# A minibinder against a Chitinophagaceae redoxin domain

The surface covered by this 78-residue minibinder lies on a redoxin domain-containing protein from Chitinophagaceae. It consists mostly of loops, with aromatic and aliphatic side chains set among charged ones.

Target sequence: MKWLMVLLICGIGNSLWAQTPKQDPPYKKNPVLPELEIMQPDNSLLTRNQLKKQATLIMYFSPDCDHCIQQMDEMSKRMNDLKKLQVVMVTYQPMEQLVDFVKKYKLADHSNFKTGRDIKFQLPGFYQIKSLPYFALYDKDFKLITTFESNTKVDKILKAFRK

Starting binder: MTEEEFEKLLEKFLEEYEKTGKDDLEEFMDELLKYAKKEIRKAEKGKKGPDEKFDGYMFENMPEILKQFEEIVKERKQ

Folding the sequences together gives this model.
Amino acid sequence: MKWLMVLLICGIGNSLWAQTPKQDPPYKKNPVLPELEIMQPDNSLLTRNQLKKQATLIMYFSPDCDHCIQQMDEMSKRMNDLKKLQVVMVTYQPMEQLVDFVKKYKLADHSNFKTGRDIKFQLPGFYQIKSLPYFALYDKDFKLITTFESNTKVDKILKAFRK
Amino acid sequence: MTEEEFEKLLEKFLEEYEKTGKDDLEEFMDELLKYAKKEIRKAEKGKKGPDEKFDGYMFENMPEILKQFEEIVKERKQ
């Protein structure tokens, strides 16, 4: 009896959704580099254990996103400065598009860059990504320093890393 | 493309996907992305590919997209 009343209230309930308390995104509740399941272009799986204990920049992107292309054009001018960071570029787009993007920017020539596909499609929910590109910067102990939403100047990223 | 148009596109894709008998998540997502981008290009008469609104719609709907995929695969095993 009491269970059926609860179900009916929940079943009516677009207003119940409006009253649910907003919660912090998962990345704030656990401000440590998340476990990764990132399929690389060579079909190998990249996990957190395979990353160097080094300051790490997660960049979530789409190869066909104009803002992401603009961002990568700026980063490609600053590759020497970015050698200070382990850069992990992640997309949900099909592997063919990732492979073409890697070739376009010659990312295989830069050992501090790793690229892959989020094969479980989990990181957008972990960060609650609204738009691309999205950045999460971690220190050498994989503790969160900060995030950046949308295009971000390389100097701003490097400044945040040093502090 | 509006949010309502995206939701209709998703519903149509799911109805046709259910008939295919496929059960691989990466293939499902690849087919969804290809289908949606193709439909956007047709509606927008050859505009350059998806913009940040498209990625935003995908991210907003991702929990439901994944839930619907799981339900389709689950029903086939019964």

In the starting model, binder helix 2 crossed target Pro94, Ile119 and Phe121, forming salt bridges to Asp64 and Arg117. Helix 3 lay against target Tyr92 and the neighboring Tyr60, Pro124, Ile129 and Leu132. All structures and binding effects described here were computed, not measured. Each trial edited the best binder so far, called the template.

## Trial 1

E52D/F54Y made predicted binding much weaker. Binder Glu52 had hydrogen-bonded to target His67, whereas the shorter aspartate only grazed Lys130 and Ser131 in a shifted pose. Tyr54 lost the phenylalanine's faint contact with target Tyr92.

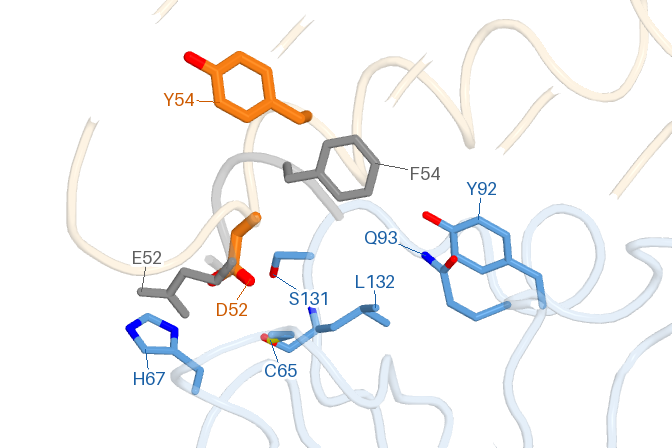
E52D/F54Y near target His67 and Tyr92, with old side chains gray, new ones orange and target residues blue. Dashes in these pictures mark polar contacts in a single prediction; only those that persist from model to model count as bonds in the text.

## Trial 2

L25F/L33Y/P50H/D55Y underperformed badly in silico, leaving no reliable pose. Binder Leu33 had rested on target Tyr92 and Pro94, and Asp55 had hydrogen-bonded to Tyr92. Bulky rings at both positions may have crowded this area.

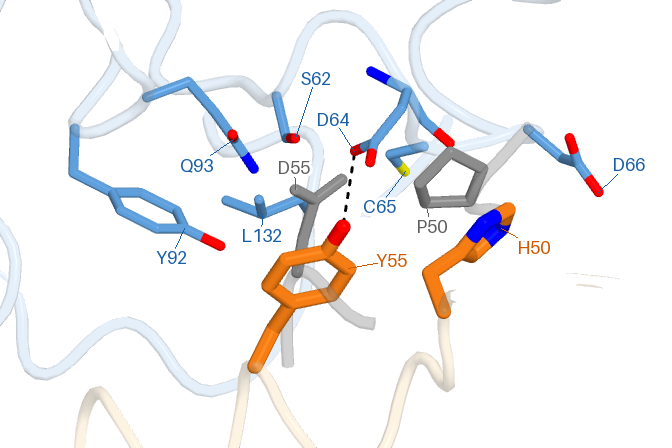
D55Y and P50H near target Ser62, Asp64 and Tyr92.

## Trial 3

With E26V/M29Q/L33I/M62F, predicted affinity was lower. The binder shifted, with Val26 still against target Ile119, Ile33 adding Gln93 and Phe62 adding Lys120. Binder position 29 traded methionine's packing against target Phe121 for a hydrogen bond to the Ile119 backbone, perhaps a poor exchange beside an aromatic ring.

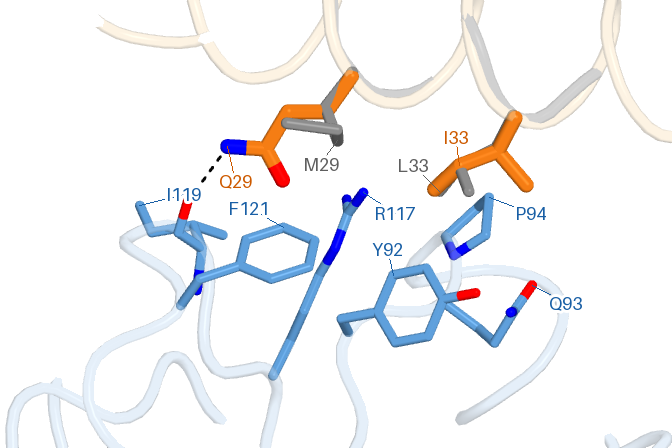
L33I and M29Q near target Tyr92, Pro94 and Ile119, with the old binder laid onto the new pose.

## Trial 4

F13H/I40V gave far weaker predicted binding, and the binder could not be placed with confidence. Neither Phe13 in helix 1 nor Ile40 in helix 2 had steadily touched the target, so contacts do not explain this. The binder's own packing may have suffered.

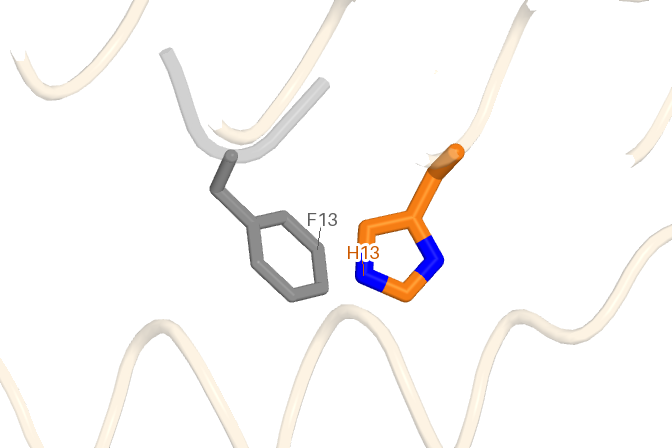
F13H laid onto the earlier pose, with no target residue close enough to draw.

## Trial 5

For E26Y/K37S/P50A/F59A, predicted affinity was much lower and the pose uncertain. Binder Phe59 had nestled among target Tyr60, Tyr92, Pro124, Ile129 and Leu132, a hydrophobic pocket that alanine could hardly fill. Serine was also probably too short to replace binder Lys37, which had paired with target Asp64.

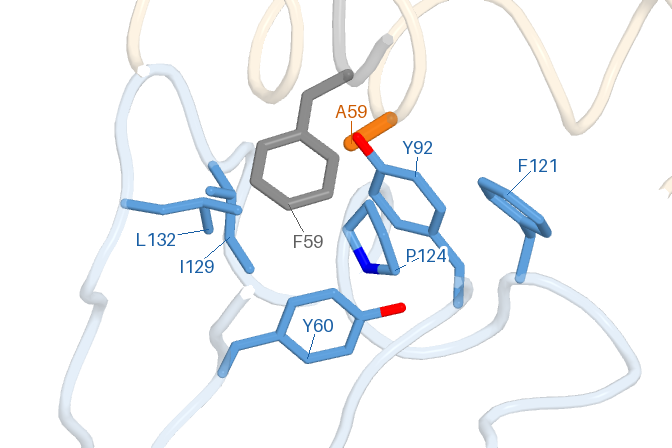
F59A among target Tyr60, Tyr92, Pro124, Ile129 and Leu132.

## Trial 6

D30N/K37Q/E52Q/F54S underperformed the template by a wide margin in silico. Binder Asn30 and Gln37 hydrogen-bonded to target Arg117 and Gln93, but these neutral amides could not keep the salt bridges to Arg117 and Asp64. Gln52 lost the bond to target His67. In the shifted pose, binder Arg41 picked up Asp64, while Asp55 and Met58 stopped packing against target Tyr92.

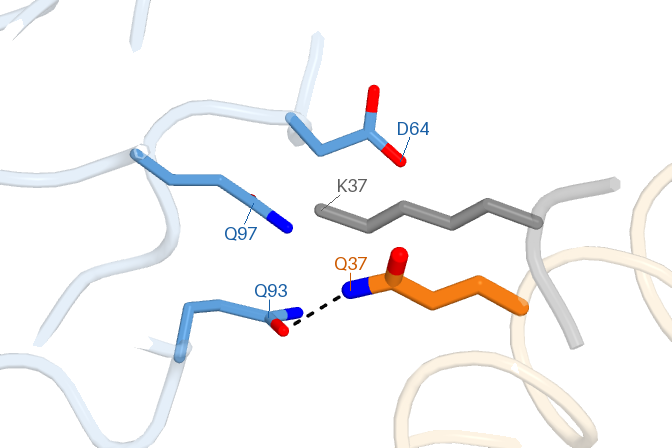
K37Q near target Asp64, Gln93 and Gln97.

## Trial 7

Predicted binding was far weaker with D30P/K37R/D55N/F59L, and no trustworthy pose emerged. Proline removed the binder's acidic partner for target Arg117 and may have distorted helix 2. Leu59 also offered the hydrophobic pocket less surface than phenylalanine had.

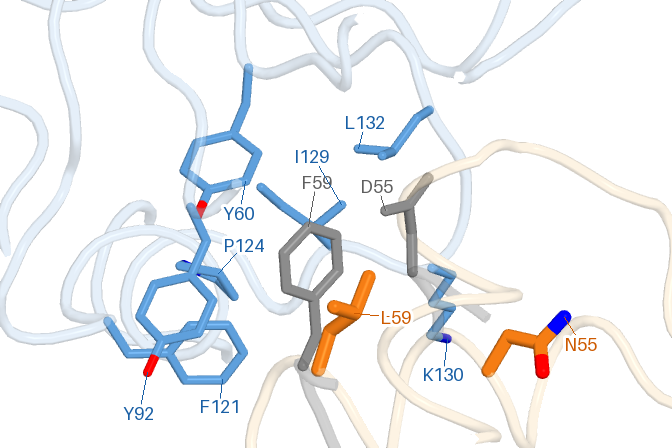
F59L and D55N near target Tyr60, Tyr92 and Leu132.

## Trial 8

F54V/G56T/M58V/M62I had much lower predicted affinity, without a dependable pose. Binder Met58 and Met62 had reached target Tyr92 and Phe121, respectively. All the replacements were beta-branched, which may have both shortened that reach and strained helix 3.

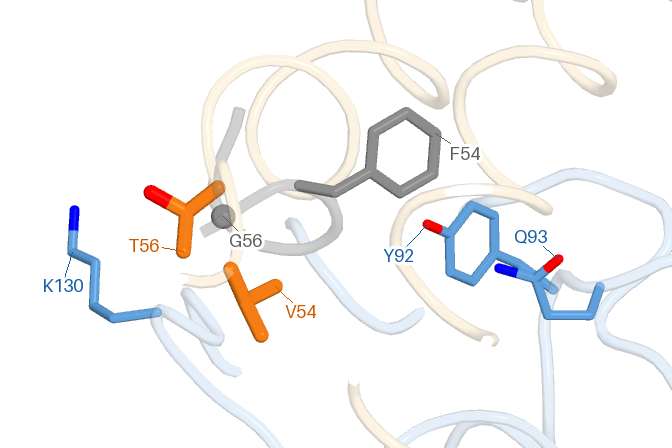
F54V and G56T laid onto the earlier pose, near target Tyr92, Gln93 and Lys130.

## Trial 9

M29I/K37I underperformed in silico. As the pose shifted, binder position 29 moved from target Phe121 to Lys120. Ile37 leaned on target Pro94, but could supply neither the lysine's salt bridge to Asp64 nor its hydrogen bond to Gln93. New contacts elsewhere apparently did not compensate.

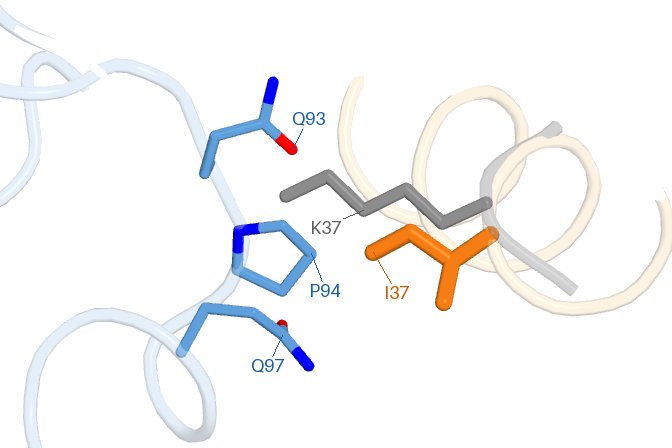
K37I near target Gln93 and Pro94, with the old binder laid onto the new pose.

## Trial 10

L25K/E52K/F54L/D55E left predicted binding much weaker. Binder Glu55 still touched target Leu132 but lost aspartate's hydrogen bond and packing with Tyr92, suggesting that length matters as well as charge. Lys52 merely brushed target His67, and helix 2 lost contacts with target Pro94, Ile119 and Phe121.

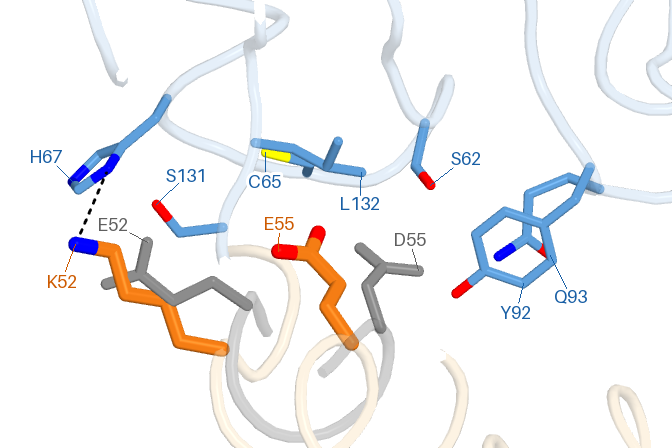
D55E and E52K near target His67, Tyr92 and Leu132.

## Trial 11

L25F/D30E/F54N/F59I fell far below the template in predicted affinity, and its placement was unresolved. Binder position 59 again lost its ring, and isoleucine may have fitted the pocket poorly. The accompanying edits, including a longer acid opposite target Arg117, prevented a firm attribution.

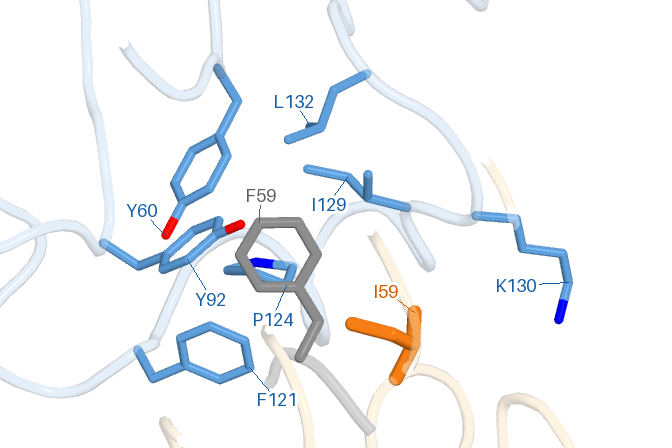
F59I among target Tyr60, Tyr92, Ile129 and Leu132.

## Trial 12

L33I/G56S/E64D/K74E outperformed the template in silico and replaced it. Binder Ser56 hydrogen-bonded to the backbone of target Lys130, using a hydroxyl that glycine lacks. Ile33 added target Gln93 to its Tyr92 and Pro94 contacts, though it had done so in trial 3 too. Binder Asp64 and Glu74 made no lasting target contact.

The pose shifted, giving binder Asp55 a hydrogen bond to target Gln93 but bringing it near the like-charged target Asp64. Binder Met62 left target Phe121 and lay against Tyr92.

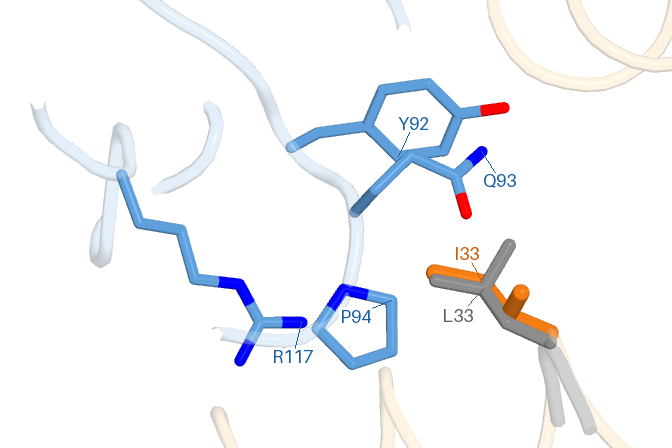
L33I beside target Tyr92, Gln93 and Pro94.

## Trial 13

With E7R/D51N/N61V/M62Y, predicted affinity was higher, and these edits were carried forward. Binder Tyr62 met target Phe121, ring against ring. Asn51 settled against target Asp64, where the former aspartate had made no steady contact, plausibly because repulsion was relieved. Binder Arg7 and Val61 stayed off the target, while Leu25 and Met29 moved from target Phe121 to Ile119.

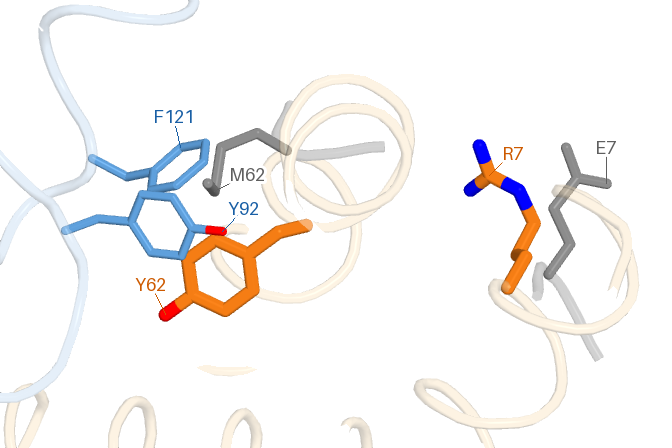
M62Y and E7R, with target Tyr92 and Phe121.

## Trial 14

P63S/L66F produced far weaker predicted binding. Binder Pro63 had sat against target Phe121, which serine only skimmed. Phe66 engaged target Ile119, Lys120 and Phe121 more than leucine had, but the pose moved and binder Leu25 and Glu26 lost Ile119. The new ring may have displaced helix 2.

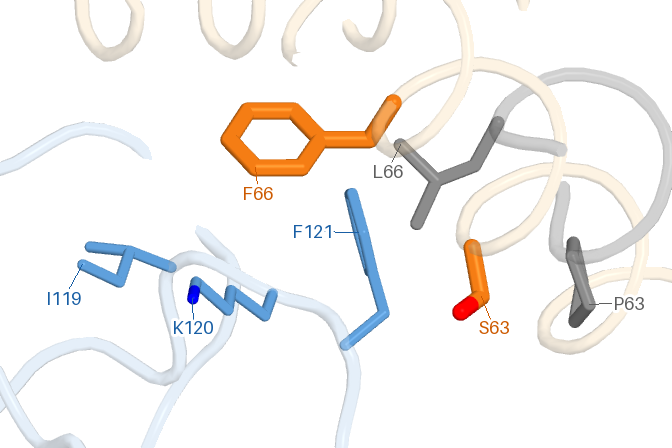
L66F and P63S beside target Ile119, Lys120 and Phe121.

## Trial 15

N51R/E60Y/Y62W/P63K underperformed heavily in silico, yielding no credible pose. Binder Glu60 had formed a salt bridge with target Lys130, which tyrosine cannot do. Replacing both Tyr62 and Pro63 may also have spoiled the fit around target Phe121.

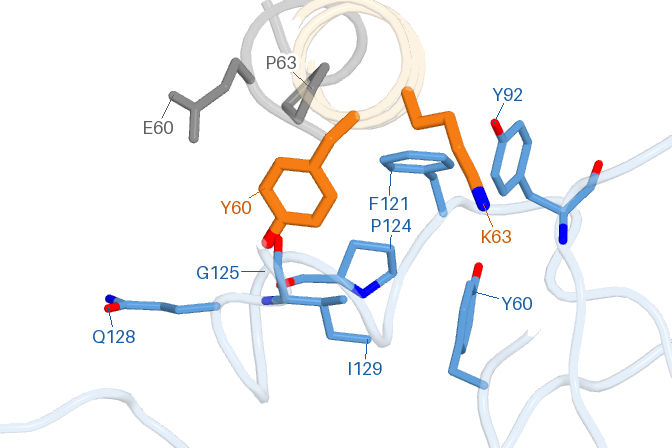
E60Y and P63K laid onto the earlier pose, near target Phe121, Pro124 and Ile129.

## Trial 16

Predicted affinity was much lower for L25Q/I33E/F59V/E60V, whose binding mode remained undefined. Polar residues replaced binder Leu25 and Ile33, which had covered target Ile119 and Pro94. The valines removed both the pocket-filling ring and the acid facing target Lys130. Any of these could have contributed.

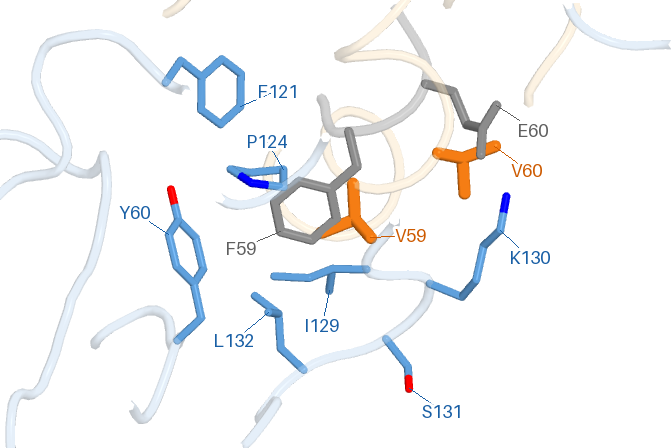
F59V and E60V near target Tyr60, Ile129 and Lys130.

## Trial 17

P50V/K67E gave stronger predicted binding and became the template. Neither binder position touched the target steadily before or after, so the effect was presumably indirect. Elsewhere, binder Met29 regained target Phe121, Arg41 formed a salt bridge with target Asp64, and Glu52 hydrogen-bonded to the backbone of target Asp66.

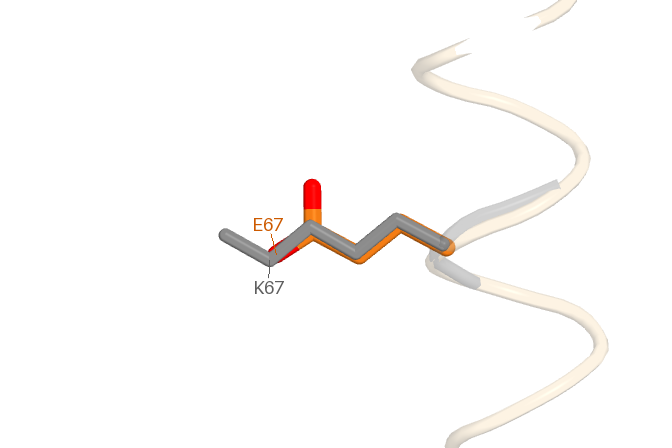
K67E, with no target residue close enough to draw.

## The final design

The best design combined the edits of trials 12, 13 and 17. Its interface was confidently modelled, and its predicted affinity was far higher than that of the starting binder.

Final binder: MTEEEFRKLLEKFLEEYEKTGKDDLEEFMDELIKYAKKEIRKAEKGKKGVNEKFDSYMFEVYPDILEQFEEIVEERKQ

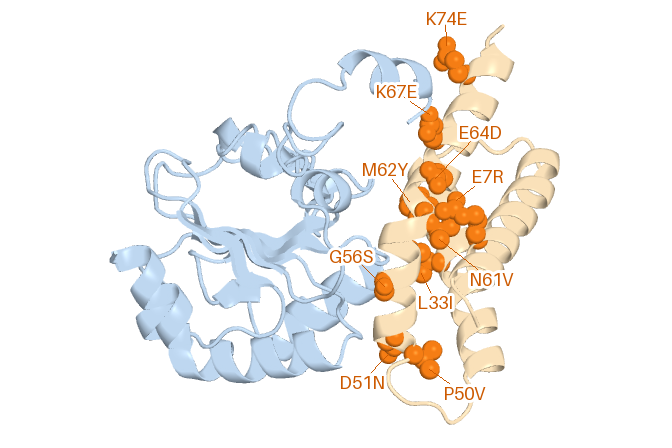
The final complex, with the target pale blue, the binder pale orange and side chains that differ from the start as orange spheres.

## What this target wants

No edit was tested alone, so these preferences are inferences. The predictions favor a hydrophobic center, with binder Phe59 filling the pocket of target Tyr60, Tyr92, Pro124, Ile129 and Leu132. Binder Ile33, Phe54 and Met58 cover target Tyr92, while Leu25, Met29, Tyr62 and Pro63 supply nonpolar surface for target Ile119 and Phe121.

Around that center, the models favor complementary polar groups: binder acids at 26 and 30 for target Arg117, an acid at 60 for Lys130, and bases at 37 and 41 with a neutral amide at 51 for target Asp64. Binder position 55 suits a short acid that hydrogen-bonds to target Ser62, Tyr92 and Gln93, and 52 suits the longer glutamate.

The predictions argue against shrinking binder Phe59, neutralizing the salt bridges, putting polar side chains at 25, 29 or 33, or crowding beta-branched residues onto the binding face of helix 3. They also caution against assuming that residues away from the interface are free to change.